Mutating a nanobody against a J domain-containing protein

An isoleucine on one helix of the target, a J domain-containing protein, offers a branched, nonpolar side chain amid the polar groups of a neighboring asparagine and threonine. The binder facing it is a 121-residue nanobody. All structures here are models, and every effect on binding is a prediction drawn from them, not a measurement.

Target sequence: MNDYFKDEISKYIFYLVELKGKLQLDFLGVNITHYSNKKVAERWYKEIVKLIHPDKCNHPKATEAMQALEKLYSGMK

Starting nanobody: QVQLVESGGGSVQAGGSLRLSCAASGYTSSIFSMAWFRQAPGKGDERVAVIISSTNETNYADSVKGRFTISQDNAKNTVYLQMNSLKPEDTALYYCASQGEGPGPKGTMNWGQGTQVTVSS

Numbering runs sequentially along each chain, without an antibody scheme. At the start, the nanobody's Ala35, Val50, Gln99 and Met109 surround that isoleucine, the target's Ile32. Framework residues Phe37, Asp45, Arg47, Tyr95, Trp111 and Gly112 cover an adjoining patch formed by the target's Gly21, Lys22, Leu25, Tyr35 and Gly75. All mutations are in the nanobody, and each design is built from, and compared with, the running best.

1. What does Ala35→Ser do in CDR1? Prediction: It greatly weakens binding. Alanine's methyl group rests against the target's Ile32, whereas the serine variant has no reliable modeled pose. A hydroxyl may be costly to bury beside a hydrocarbon that cannot hydrogen-bond to it. Alanine stays.

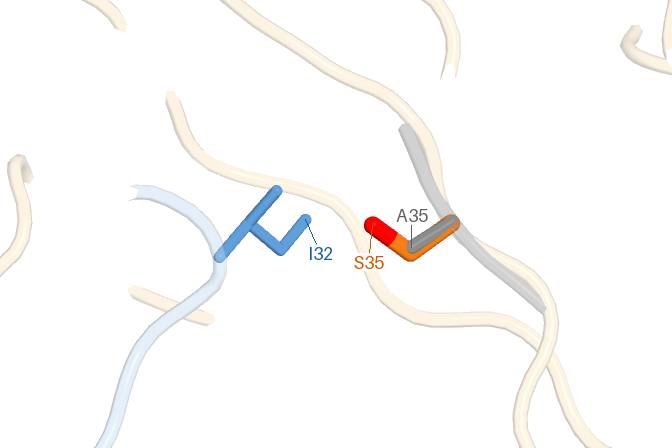
Ala35→Ser, overlaid on the earlier pose beside the target's Ile32, with the old side chain gray, the new one orange and target residues blue. These views use one predicted model apiece and draw its polar contacts as dashes; the description keeps to bonds found in a majority of the models.

2. How does Gln99→Ile fare in CDR3? Prediction: The design comes out far behind. Glutamine packs against the target's Asn31 and Ile32 and hydrogen-bonds to Thr33 and the backbone of Ile32 and Thr33. The variant cannot be placed with confidence, plausibly because isoleucine has no polar tip to make those bonds. Glutamine is kept.

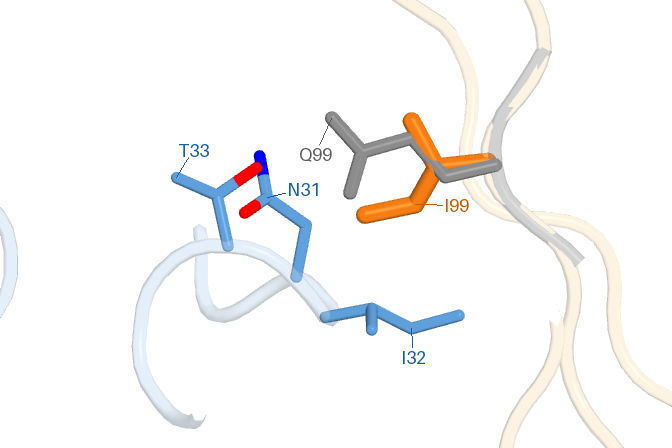
Gln99→Ile, overlaid on the earlier pose, with the target's Asn31, Ile32 and Thr33.

3. What happens with Ser33→Val/Gln99→Trp/Met109→Thr? Prediction: This is a much poorer binder. Ser33 only grazes the target's Ile32, while Gln99 and Met109 lie against both Asn31 and Ile32. No dependable pose emerges. Tryptophan may crowd the site and threonine fall short of it, but their effects cannot be separated, and the set is dropped.

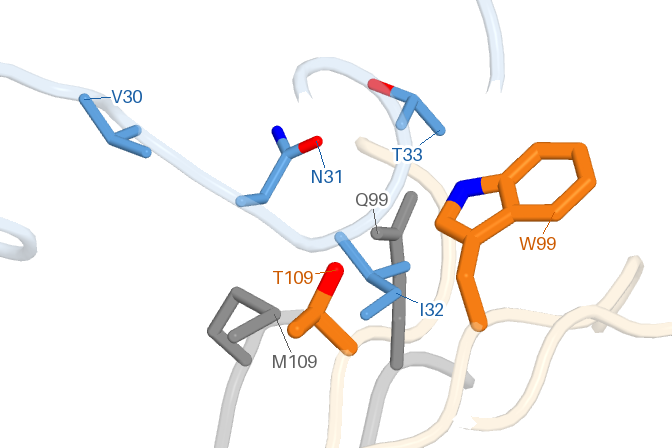
Gln99→Trp and Met109→Thr with the target's Val30, Asn31, Ile32 and Thr33.

4. What about Met34→Leu/Ser98→Asp/Met109→Leu? Prediction: The combination is strongly deleterious. Met34 and Ser98 sit at the fringe of the target's Ile32, and Met109 presses on it and Asn31. The new complex is too uncertain to interpret. Added charge or branching could disturb this region, but no mutation can be singled out, and none is kept.

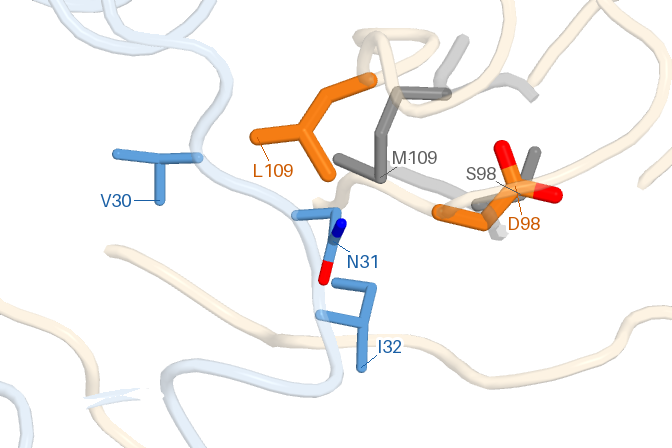
Met109→Leu and Ser98→Asp with the target's Val30, Asn31 and Ile32.

5. What is the effect of Phe32→Tyr in CDR1? Prediction: It strengthens binding. Tyrosine adds a hydroxyl to the ring, but neither residue keeps steady contact with the target, so direct contacts do not explain the gain. This design becomes the running best.

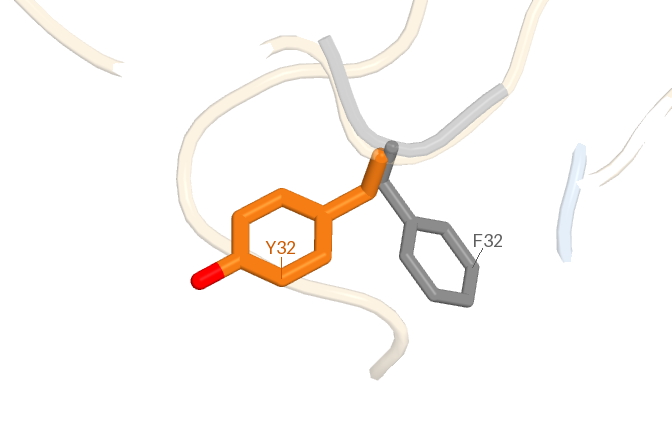
Phe32→Tyr, with no target residue near enough to draw.

6. How does Gln99→Asp compare? Prediction: It comes out behind. Aspartate still packs against the target's Ile32, but loses glutamine's hydrogen bonds and its contact with Asn31. Backbone bonds that the running best makes from Pro103 and Gly104 to the target's Thr33, and from Gly107 to Asn31, also disappear. Shorter and unable to donate a side-chain hydrogen bond, aspartate probably anchors CDR3 less well. Gln99 remains.

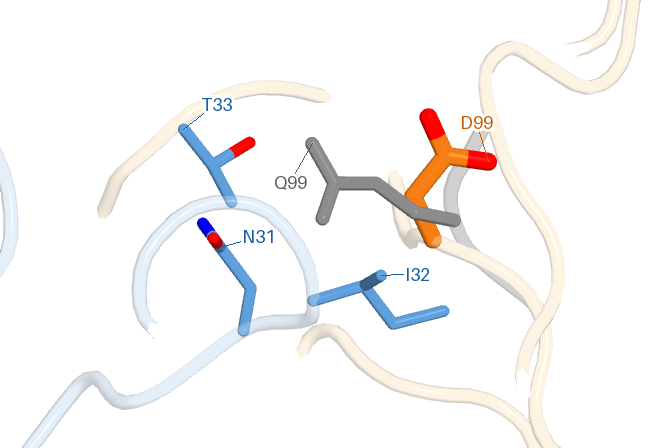
Gln99→Asp with the target's Asn31, Ile32 and Thr33.

7. What does Ala97→Val do at the base of CDR3? Prediction: It weakens binding. Valine packs against the target's Ile32, which alanine only brushes. Elsewhere, however, Asp45 leaves the target's Gly21, and Arg47 and Asn59 lose their hydrogen bonds to the backbone of the target's Gly75 and Tyr35, respectively. The extra bulk may shift the whole nanobody, gaining local contact at the expense of the wider interface. Alanine is retained.

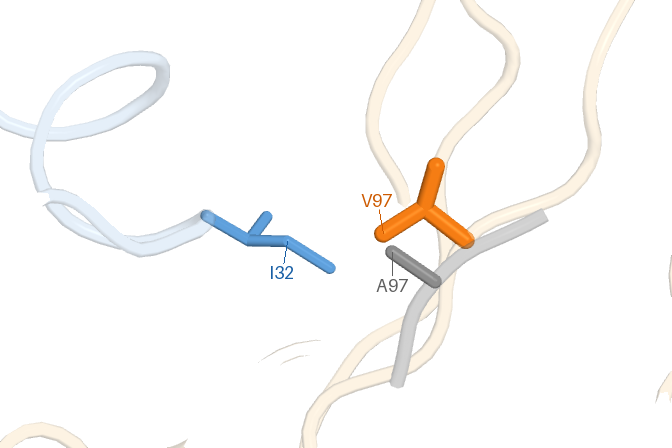
Ala97→Val beside the target's Ile32.

8. Does Pro105→Ser in CDR3 change anything? Prediction: It is neutral. Serine keeps the backbone hydrogen bond to the target's Asn31 but lacks proline's packing against Val40. Backbone bonds from Pro103 to the target's Thr33, and from Gly104 and Gly107 to Asn31, are lost too, suggesting that these loop contacts are not all essential. The running best keeps proline.

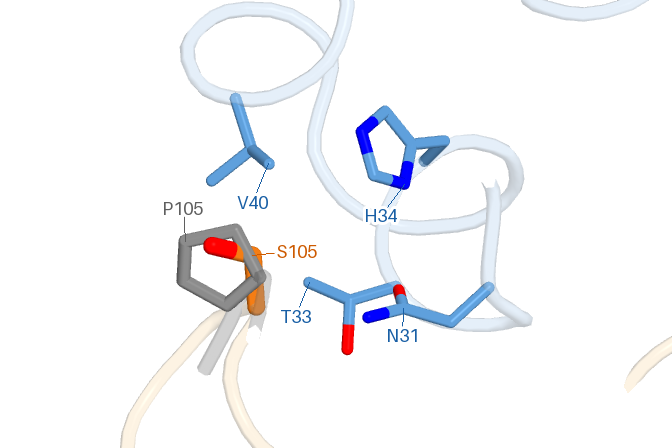
Pro105→Ser with the target's Asn31, Thr33, His34 and Val40.

9. What follows from Ala35→Asn? Prediction: Binding is much weaker. A polar amide replaces the methyl that meets the target's Ile32, and the model finds no convincing arrangement. As with serine, a larger, more polar group seems ill suited to this nonpolar contact. Ala35 stays.

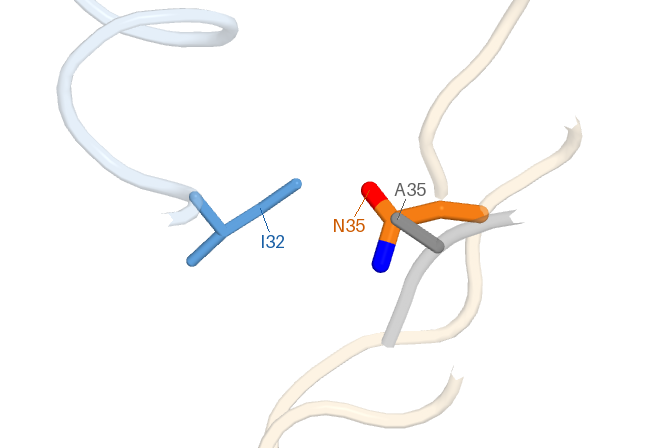
Ala35→Asn beside the target's Ile32.

10. How does Gly102→Ser fare in CDR3? Prediction: It is beneficial. Neither residue touches the target consistently, so the contacts offer no explanation. Serine allows fewer backbone shapes than glycine and might steady the loop, though that is conjecture. Ser102 joins Tyr32 in the running best.

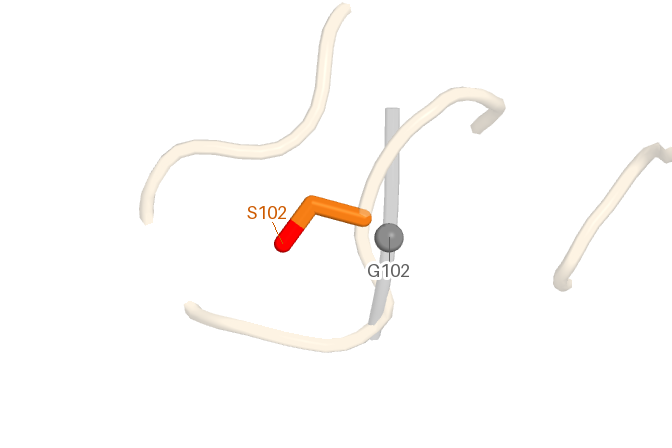
Gly102→Ser, with no target residue within drawing range.

11. What comes of Val50→Leu/Ile52→Ser/Gln99→Tyr? Prediction: The design falls far behind. In CDR2, Val50 packs against the target's Ile32 and Ile52 skims Ser36, while Gln99 bonds to Ile32 and Thr33. The variant has no trustworthy pose. Losing the glutamine amide is a plausible cause, though the CDR2 changes may contribute. All are discarded.

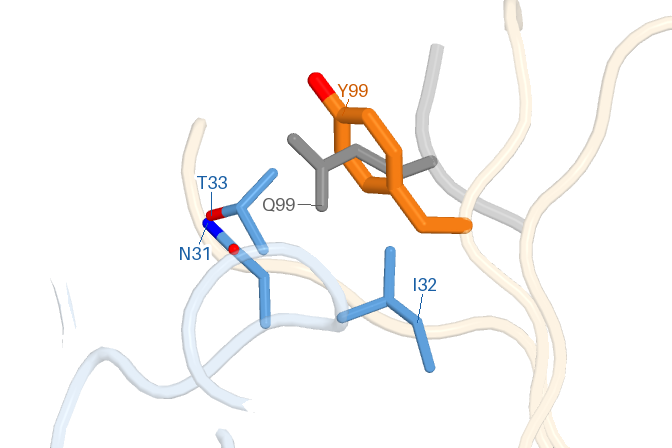
Gln99→Tyr with the target's Asn31, Ile32 and Thr33.

12. What does Lys106→Tyr do in CDR3? Prediction: Binding is essentially unchanged. Both side chains make only glancing contact with the target's Asn31, which may be why a charged chain and an aromatic ring serve about equally. Lysine stays.

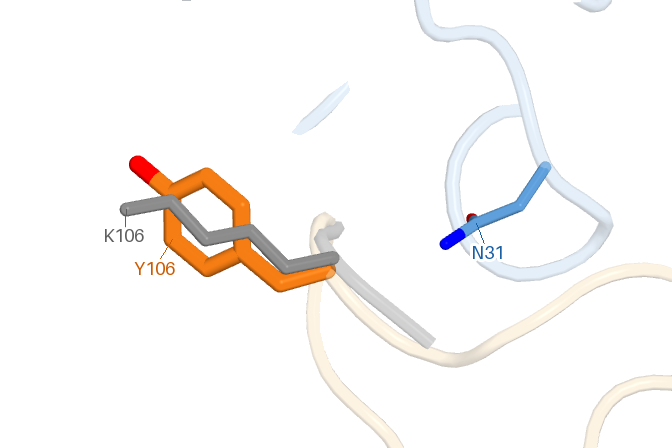
Lys106→Tyr beside the target's Asn31.

13. And Pro103→Gly, in the same loop? Prediction: The design comes out about level. Glycine preserves proline's hydrogen bond to the target's Thr33. That bond uses the nanobody's backbone, so it apparently does not need the proline ring. The running best is unchanged.

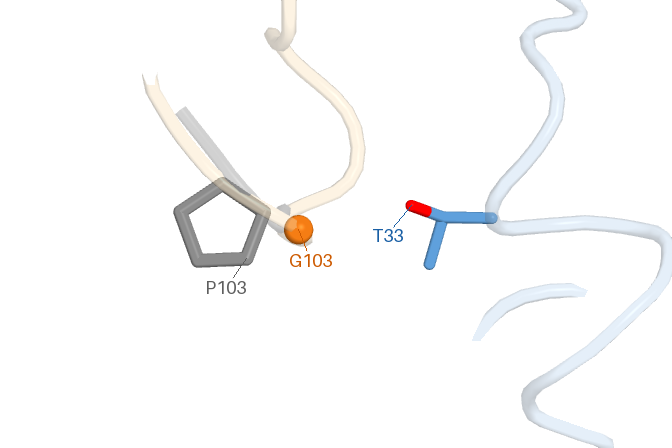
Pro103→Gly beside the target's Thr33.

14. What is the effect of Ser33→Gly/Gly104→Asp/Gly107→Val? Prediction: This is a better binder. Position 33 still just grazes the target's Ile32. Positions 104 and 107 keep their backbone bonds to the target's Asn31, though 104 loses its bond to Thr33. The nanobody's Tyr32 now packs against the target's Ile32 and hydrogen-bonds to Ser36, Val50 moves from the target's Ile32 to Tyr35, and Gln99 gives up its bond to the Thr33 backbone. Engaging CDR1 more fully may account for the gain, but no single mutation can be credited. All three enter the running best.

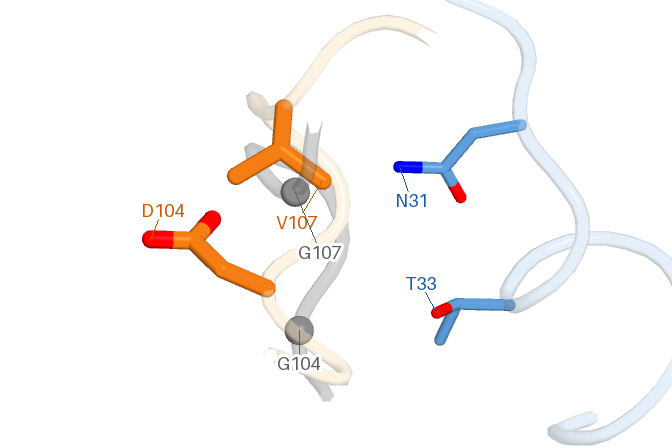
Gly104→Asp and Gly107→Val with the target's Asn31 and Thr33.

15. How does Gln99→Lys/Asp104→Gly/Met109→Ala compare? Prediction: It is severely deleterious. Gln99 and Met109 both flank the target's Asn31 and Ile32, and Asp104 bonds to Asn31 through its backbone. The variant's position on the target is unresolved. Earlier designs accommodate Gly104, so lysine's charge and alanine's reduced surface are likelier causes, though neither is tested alone. The set is rejected.

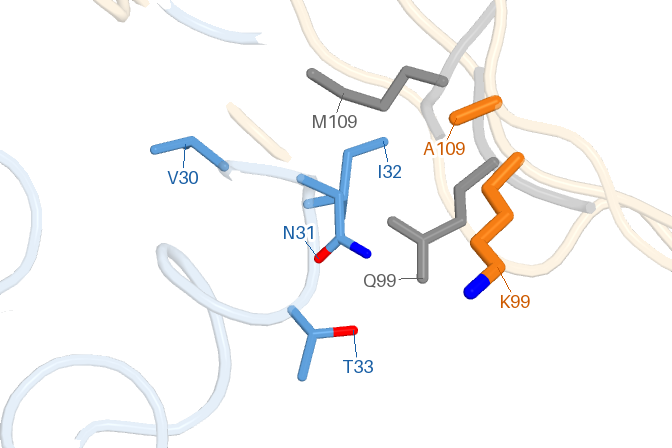
Gln99→Lys and Met109→Ala, overlaid on the earlier pose, with the target's Val30, Asn31, Ile32 and Thr33.

16. What happens with Val50→Thr/Asn59→Tyr/Met109→Tyr? Prediction: Binding weakens sharply. Valine packs against the target's Tyr35, but threonine only brushes it and Ile32. Tyr59 rests on the target's Ser36, giving up asparagine's bond to the Tyr35 backbone. Tyr109 still meets Asn31 and Ile32, yet Pro103, Asp104 and Pro105 lose contacts with the target's Thr33, Asn31 and Val40, respectively. A looser fit in both CDR2 and CDR3 may be responsible. None of these mutations is kept.

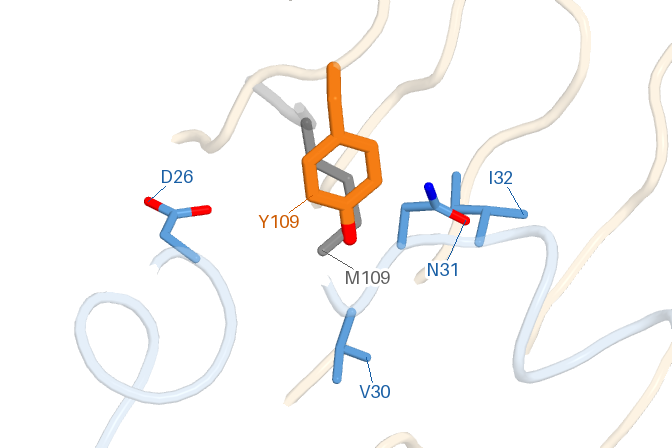
Met109→Tyr with the target's Asp26, Val30, Asn31 and Ile32.

17. What does Ala35→Arg/Val50→Phe/Ala97→Tyr do? Prediction: It yields a far poorer binder. The small original residues sit against or beside the target's Ile32 and Tyr35, and with the large replacements no credible pose is found. Crowding is a reasonable guess, consistent with the single mutations at 35 and 97, but blame cannot be divided. The running best stands.

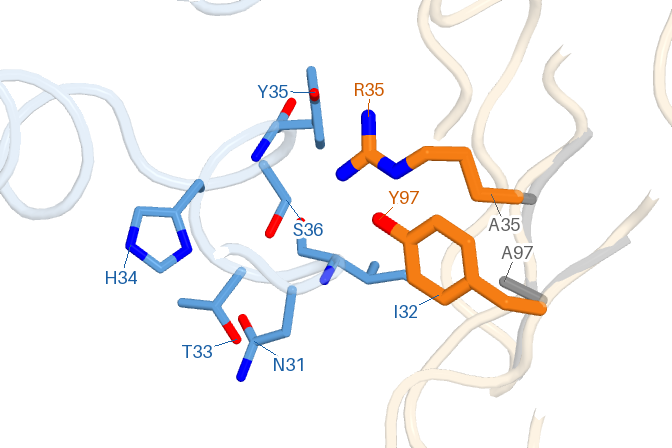
Ala97→Tyr and Ala35→Arg, overlaid on the earlier pose, with the target's Asn31, Ile32, Thr33, His34, Tyr35 and Ser36.

18. How does Val107→Ile fare in CDR3? Prediction: It makes no appreciable difference. Both residues hydrogen-bond to the target's Asn31 through their backbone, and isoleucine's extra carbon finds no new contact. Valine is retained.

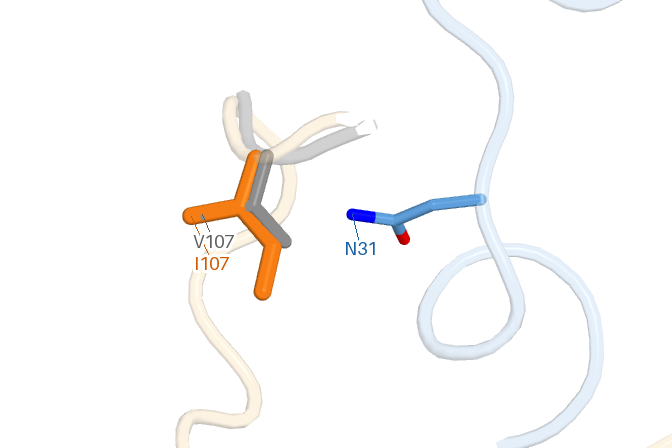
Val107→Ile beside the target's Asn31.

The overall best is design 14, carrying Phe32→Tyr/Ser33→Gly/Gly102→Ser/Gly104→Asp/Gly107→Val. It is a far better predicted binder than the starting nanobody, although confidence in its modeled interface is only moderate.

Final nanobody: QVQLVESGGGSVQAGGSLRLSCAASGYTSSIYGMAWFRQAPGKGDERVAVIISSTNETNYADSVKGRFTISQDNAKNTVYLQMNSLKPEDTALYYCASQGESPDPKVTMNWGQGTQVTVSS

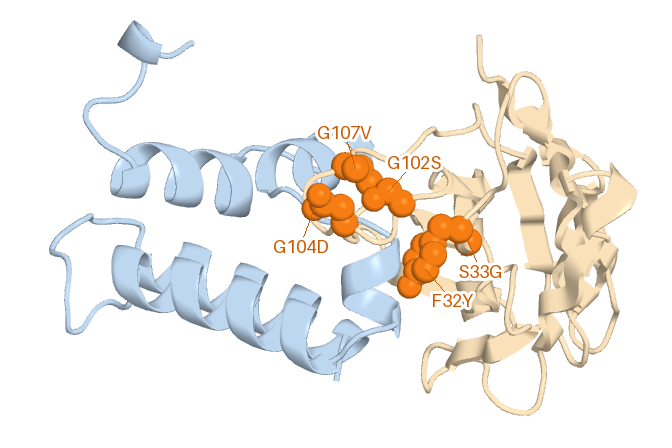
The whole final complex, with the target pale blue, the nanobody pale orange and side chains that differ from the start as orange spheres.

What does this target want from a binder? The predictions favor a close fit around its Ile32: small, nonpolar alanines at nanobody positions 35 and 97, and glutamine at 99, with the reach and amide to bond to the target's Ile32 backbone and Thr33. Met109 adds flexible, nonpolar packing, though it is only ever changed alongside other residues. Tyrosine is preferred to phenylalanine at 32, where it ultimately meets the target's Ile32 and Ser36, and serine to glycine at 102, which makes no steady contact.

Around this center, the best model places nonpolar Val50 and hydrogen-bonding Asn59 against the target's Tyr35. It keeps the unmutated framework contacts, including aromatic Phe37, Tyr95 and Trp111 over the target's Lys22 and Leu25, and charged Asp45 and Arg47 bonding to target backbone. CDR3 positions 103 to 107 meet the target's Asn31 and Thr33 mainly through their backbone and tolerate several side-chain changes. The predictions argue against polar or larger groups at 35, extra bulk at 97, and giving up the glutamine at 99.